Scientist: The target is a PAS domain-containing protein from Kiloniella.

Target sequence: MIANLKKLHSYWSQKKKHRPFPSREDLDPVDFHYALGDVSLIDVDQPDNADNPIYKIRLLGSNIQERIGSSFTNRNLEEFPEVGSLRKMLVAYREVLKTKEPLAYTSFFETDEKKQPFICCIWPLSTDGEKINMLLCCREHIIDHSLLPDQSSQFCTSKTWPYSEWSSSPLFSALTQE

Starting binder: MDLSKLSLEELQKLFKNFPKDLSPEEKVKFYFEILKEAKKVAKNQGYSEEQIAKIAKEFRKEGKKMVWGN

Backbone model:
Amino acid sequence: MIANLKKLHSYWSQKKKHRPFPSREDLDPVDFHYALGDVSLIDVDQPDNADNPIYKIRLLGSNIQERIGSSFTNRNLEEFPEVGSLRKMLVAYREVLKTKEPLAYTSFFETDEKKQPFICCIWPLSTDGEKINMLLCCREHIIDHSLLPDQSSQFCTSKTWPYSEWSSSPLFSALTQE
Amino acid sequence: MDLSKLSLEELQKLFKNFPKDLSPEEKVKFYFEILKEAKKVAKNQGYSEEQIAKIAKEFRKEGKKMVWGN
């Protein structure tokens, strides 16, 4: 089930209303307490060149920390030891900054003997209504692997989708079915 | 910490006198508990739902500041 991702998307959409983005002030972290262990809040510093933003973790949920193996709160993302998964994440962050809309991406977290698939959604925030200065991210692990395509290259690749496109996909429908 | 013996004023002061070693996730949990208790105290003191919402809005302002750091 991907109930947390749906709730967060609805929350983000409600808070932004008709603007392109909500601000950090429009959101209240107590309102997504239910998913906090799987949430990250990322500050984005876009100095003179948006091609090389600096990403700093403001909040990293404990379920994410357990899978990474250490805490990186208040540190630059480039200091993470998980290089391959970090690259997928940074590509997705950059795509959000370019398209200025929520994205979903699929990935996996490798343990000793198997890959653990997850879906991550990224929602942009802006203090000035123009530049994205924070990303709200949440991931949700796929427990019932029978709902996934059989070793589909599409799920196993670093692909990003606009949330609106992903939420219309057969995978989304299968994962949200009661 | 047992928040149930604190007044609204004492609860609000916790946003400035919190343990400094809390991670951001722990700050949100602390903020949630403060907010929850503040609503309970206000209800017990006979405030209307509108008044409780106003009190909660002030607490949310301070709780967000504690979590975001500004």
């Amino acid at each position: 089930m991907i109930a947390n991702l749906k709730k967060l998307h609805s929350y983000w959409s409600q808070k932004k209303k008709h603007r392109p983005f909500p601000s950090r002030e429009d959101l209240d972290p107590v309102d997504f307490h239910y998913a906090l262990g799987d949430v990250s809040l990322i500050d984005v510093d876009q100095p003179d060149n948006a091609d090389n933003p600096i990403y700093k973790i403001r909040l990293l949920g404990s379920n994410i920390q357990e899978r990474i193996g250490s805490s990186f709160t208040n540190r630059n993302l480039e200091e993470f030891p998980e290089v391959g998964s970090l690259r997928k994440m940074l590509v997705a962050y950059r795509e959000v900054l370019k398209t200025k809309e929520p994205l979903a991406y699929t990935s996996f977290f490798e343990t000793d003997e198997k890959k653990q698939p997850f879906i991550c959604c990224i929602w942009p925030l802006s203090t000035d209504g123009e530049k994205i200065n924070m990303l709200l991210c949440c991931r949700e692990h796929i427990i019932d692997h029978s709902l996934l395509p059989d070793q589909s290259s599409q799920f196993c690749t670093s692909k990003t989708w606009p949330y609106s496109e992903w939420s219309s996909s057969p995978l989304f429908s299968a994962l949200t079915q009661e | 910490m047992d928040l149930s013996k604190l007044s609204l004023e004492e609860l609000q002061k916790l946003f400035k006198n919190f343990p400094k070693d809390l991670s951001p996730e722990e700050k949100v949990k602390f903020y949630f508990e403060i907010l929850k208790e503040a609503k309970k105290v206000a209800k017990n003191q006979g405030y209307s739902e509108e008044q409780i919402a106003k009190i909660a809005k002030e607490f949310r302002k301070e709780g967000k500041k504690m979590v975001w750091g500004n």

Colleague: All structures and outcomes here come from prediction, not from measurement.

Scientist: What does R to Y at binder position 60 do?

Colleague: The design ranks far worse. R60 forms salt bridges with the target's D28 and D31, and with tyrosine the model finds no reliable binding arrangement. This acidic patch probably needs the positive charge, so arginine stays.

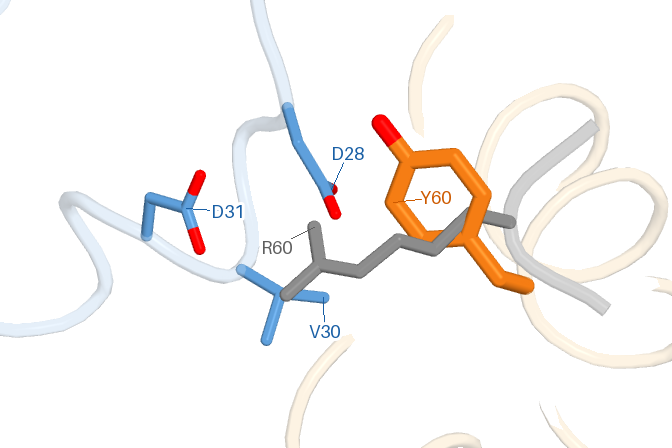
R to Y at position 60 beside target D28, V30 and D31, with the old side chain gray, the new orange and target residues blue. Throughout, dashed lines are the polar contacts of just the one model drawn; only those that persist from model to model count as bonds in the text.

Scientist: And P to F at position 24, in the binder's second helix?

Colleague: The modelled interaction gets stronger. Proline touches target L59 and T73, whereas phenylalanine touches L59 and P29, plausibly covering more nonpolar surface. Binder W68 also gains a hydrogen bond to the target's L27 backbone, while binder N70 loses one to R24. This becomes the baseline.

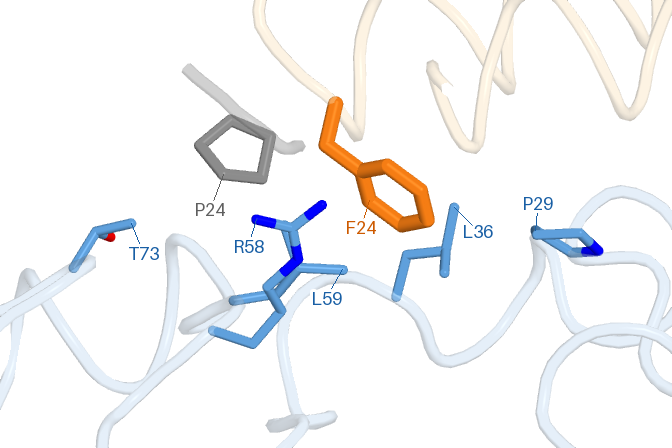
P to F at position 24, with target P29, L36, R58, L59 and T73.

Scientist: What about E to Y at 25, V to I at 28 and Y to F at 31 together?

Colleague: That ranks far worse and is dropped. Y25 still hydrogen-bonds to target S62 but loses glutamate's bond to its backbone. I28 keeps valine's neighbours, target P29 and L36, and F31 lacks the hydroxyl that bonds to target D28. The lost hydrogen bonds may matter, but no single mutation can be blamed.

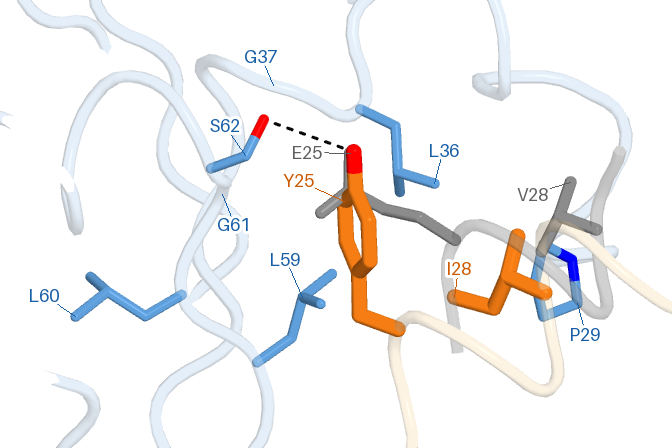
E to Y at 25 and V to I at 28, near target P29, L36, L59 and S62.

Scientist: Suppose F becomes Y at position 32?

Colleague: The ranking barely moves. Either ring rests against target V30 and H33, and the hydroxyl finds no new partner. The baseline keeps phenylalanine.

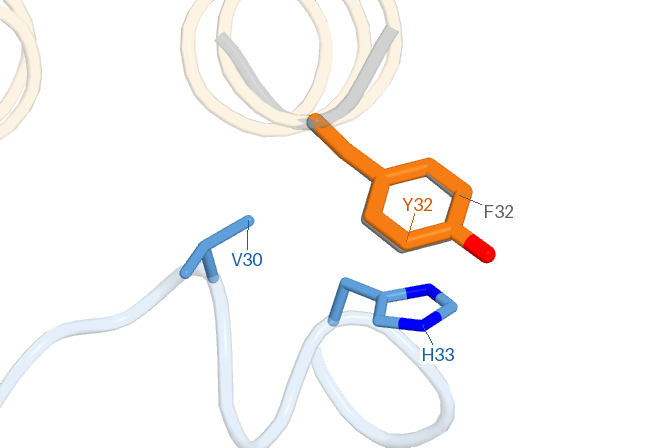
F to Y at position 32, with target V30 and H33.

Scientist: Next come L to M at 35, K to E at 64 and N to Y at 70.

Colleague: By the model, this design is far less likely to bind, and it is discarded. No dependable complex emerges. L35 and N70 only graze the target in the baseline, but K64 hydrogen-bonds to the target's E25 backbone and lies against its D28. Glutamate could be repelled there, though this step doesn't isolate it.

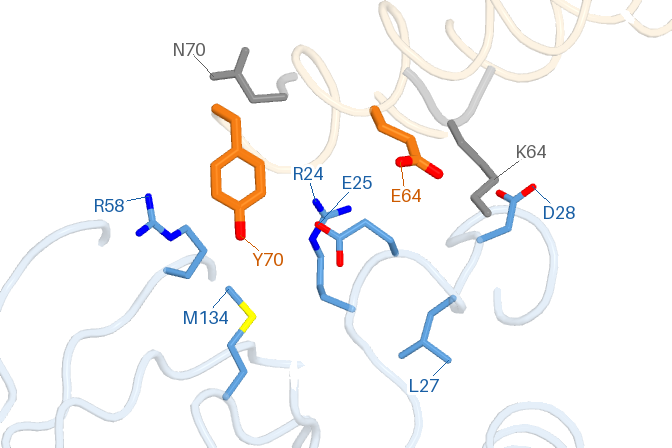
K to E at 64 and N to Y at 70, near target R24, E25, D28 and R58.

Scientist: How does Y to K at position 31 fare?

Colleague: It ranks far worse, so tyrosine stays. Y31 hydrogen-bonds to target D28 and lies across D28 and V30, while lysine merely brushes V30. A nearby acid evidently doesn't guarantee a salt bridge, and the ring's broad contact is gone.

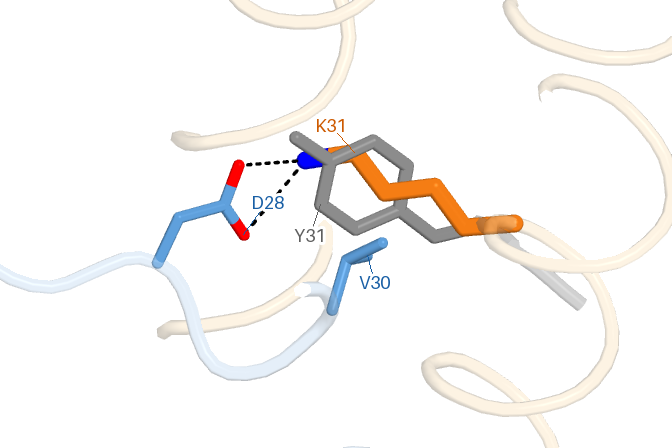
Y to K at position 31, with target D28 and V30.

Scientist: And V to I at position 41?

Colleague: The prediction is essentially unchanged. Neither side chain makes lasting contact with the target, and the mutation isn't kept.

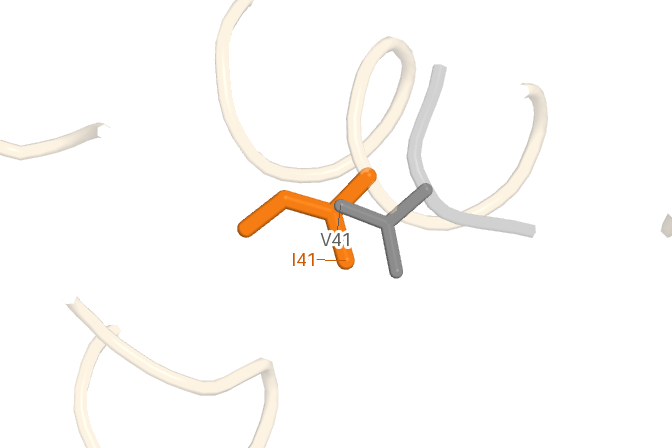
V to I at position 41, with no target residue close enough to draw.

Scientist: What about reversing a charge in the third helix, K to D at 65?

Colleague: It ranks about level and isn't kept either. Neither residue steadily engages the target. Binder W68 just trades a backbone hydrogen bond with target L27 for one with R58.

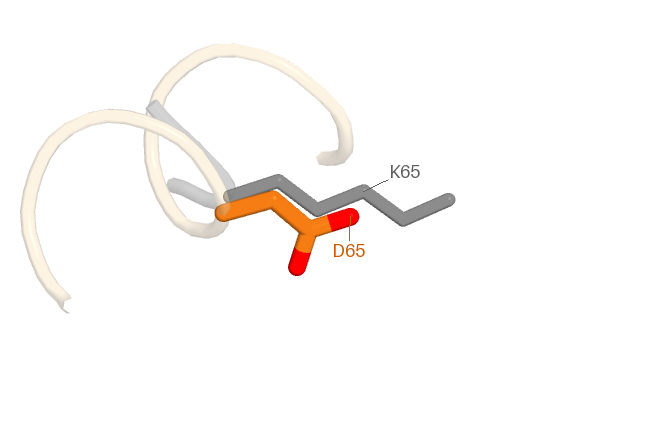
K to D at position 65, with no target residue near enough to show.

Scientist: Back at position 31, what does Y to W do?

Colleague: The modelled interaction gets weaker, though by less than with lysine. Tryptophan keeps target D28 and V30 and reaches P29, but loses the hydrogen bond to D28. I infer that both ring and hydroxyl help. Y31 remains.

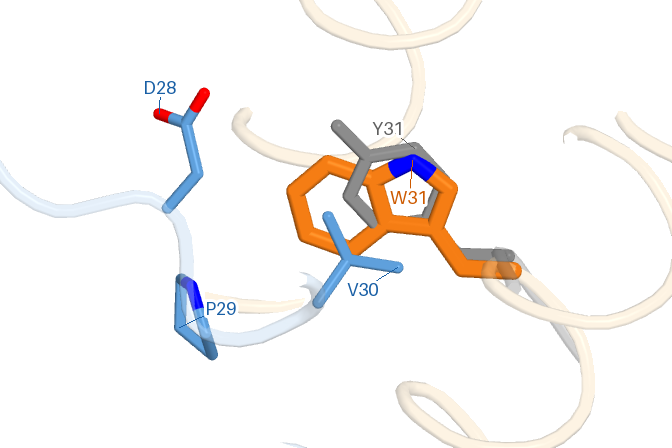
Y to W at position 31, with target D28, P29 and V30.

Scientist: And K to R at position 64?

Colleague: The rank holds steady. Arginine preserves lysine's contacts and adds a salt bridge to target D28, while binder W68 loses its bond to target L27. Either positive residue seems acceptable, and lysine stays.

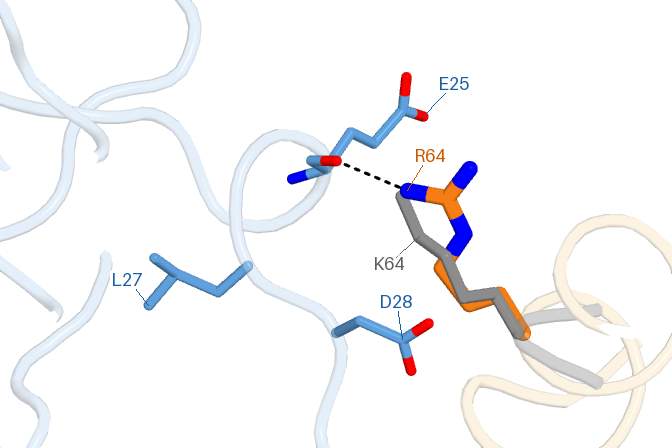
K to R at position 64, with target E25, L27 and D28.

Scientist: What happens with V to G at position 67?

Colleague: It is expected to be a far weaker binder, so valine is retained. V67 sits against target P29, which glycine cannot reach, and binder Y31 loses some contact with target D28. Glycine may also loosen the third helix.

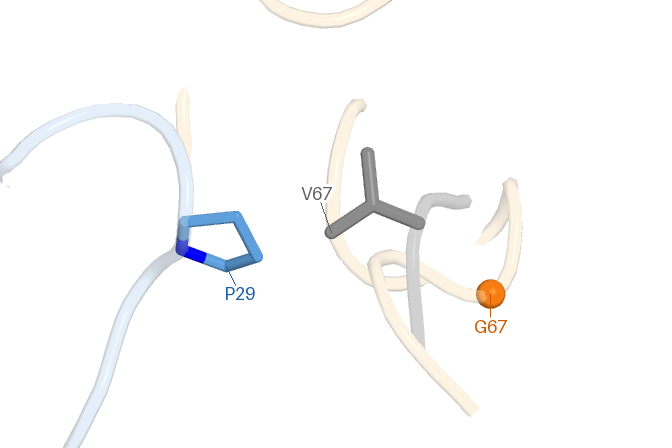
V to G at position 67, with target P29.

Scientist: And the same mutation, V to G, at position 28?

Colleague: This one ranks better and becomes the baseline. Valine touches target P29 and L36, while glycine only skims H33 and L36. Elsewhere some contacts go, but binder F24 reaches target V39, E25 reaches G37, and L35 settles against V30. Perhaps the extra room lets the helix seat differently.

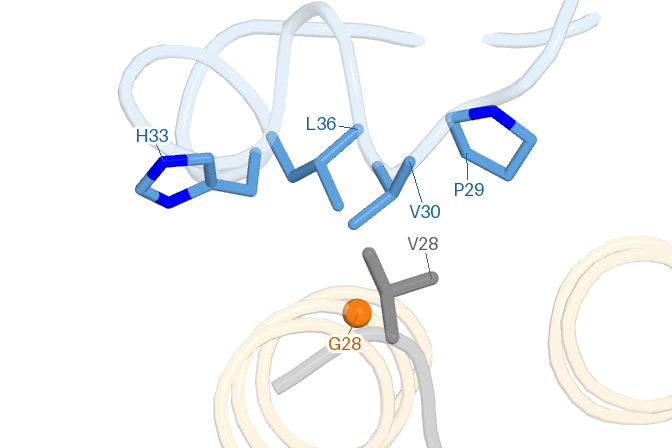
V to G at position 28, with target P29, V30, H33 and L36.

Scientist: Then L to A at position 35?

Colleague: The modelled interaction gets much weaker, and leucine stays. Alanine loses target V30, and binder Y31 loses both V30 and D28, hydrogen bond included. Leucine may therefore help hold that tyrosine in place.

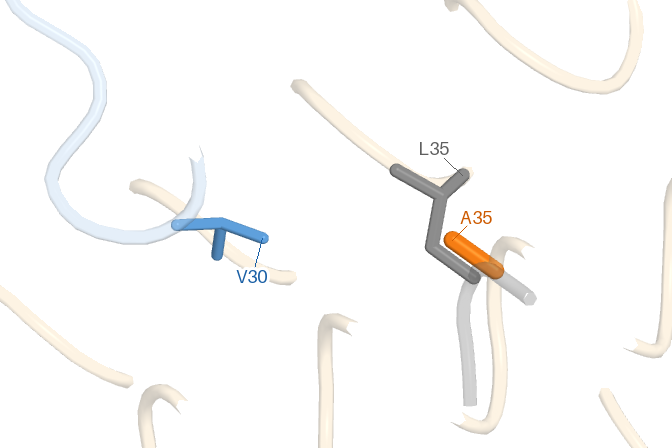
L to A at position 35, with target V30.

Scientist: How about F to M at 24, E to P at 25 and G to F at 28?

Colleague: They rank about even with the baseline, which stands. The binder shifts: M24 meets target R58, and P25 meets L59 and T73 without glutamate's bond to S62. F28 reaches target P29, F32, L36, L41 and L59, the sort of nonpolar surface F24 covered. That may offset the losses, so bulk at 28 is tolerable in this combination.

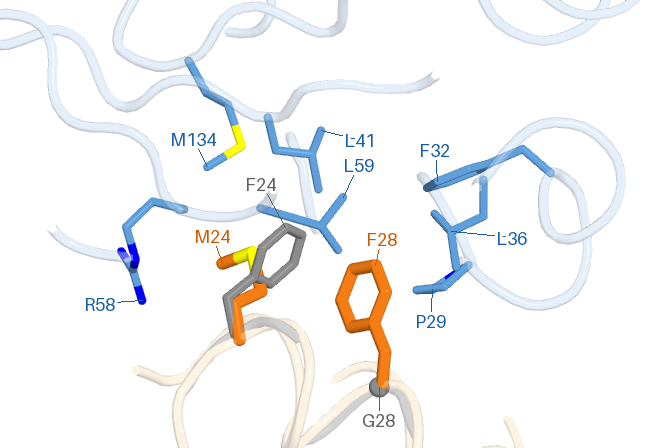
F to M at 24 and G to F at 28, with the old binder overlaid on the new pose, near target P29, F32, L36, L41, R58 and L59.

Scientist: And E to D at 25, F to Y at 32 and V to K at 41?

Colleague: The model finds this design more likely to bind, and the mutations are kept. The shorter aspartate retains target L36, G37 and the hydrogen bond to S62, and adds a bond to the S62 backbone. Y32 keeps target V30 and H33, while K41 makes no lasting contact. D25 is a plausible contributor, but it is never tested alone.

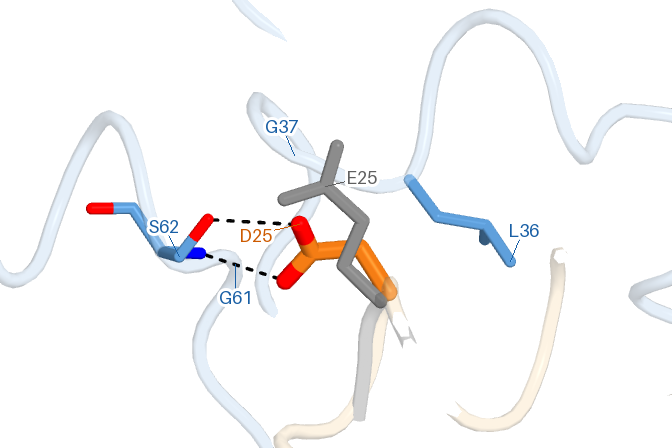
E to D at position 25, with target L36, G37, G61 and S62.

Scientist: Which design comes out best overall?

Colleague: That last one, which ranks far above the start and has a confidently predicted interface. It carries F24, D25, G28, Y32 and K41: MDLSKLSLEELQKLFKNFPKDLSFDEKGKFYYEILKEAKKKAKNQGYSEEQIAKIAKEFRKEGKKMVWGN

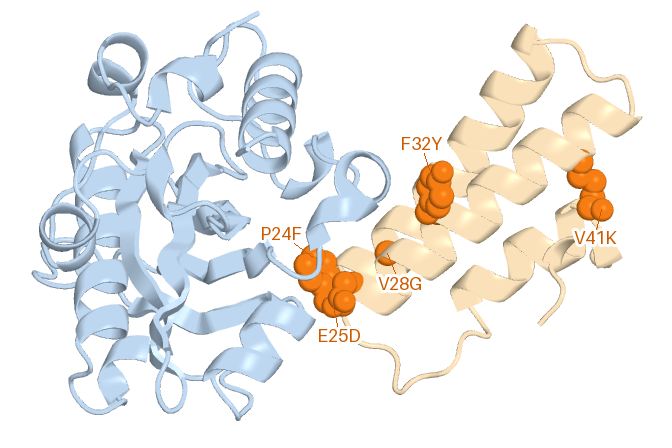
The final complex, with the target pale blue, the binder pale orange and side chains that differ from the start as orange spheres.

Scientist: So what does this target want from a binder?

Colleague: The predictions favor positive side chains at binder positions 60 and 64, facing the target's acidic patch around D28, and tyrosine at 31 to bond with D28 and cover V30. Nonpolar contact comes from F24 against target L36, V39, L59 and L60, an aromatic at 32 and L35 against V30, and V67 against P29. Binder W68, never varied, spans target P29, F32, L41 and L59. Alongside F24, glycine is favored over valine at 28, and the best design has a short hydrogen-bonding acid at 25 by target S62.

The predictions argue against removing the charge at 60, replacing Y31, or trimming L35 or V67. Positions 41 and 65 appear to matter little.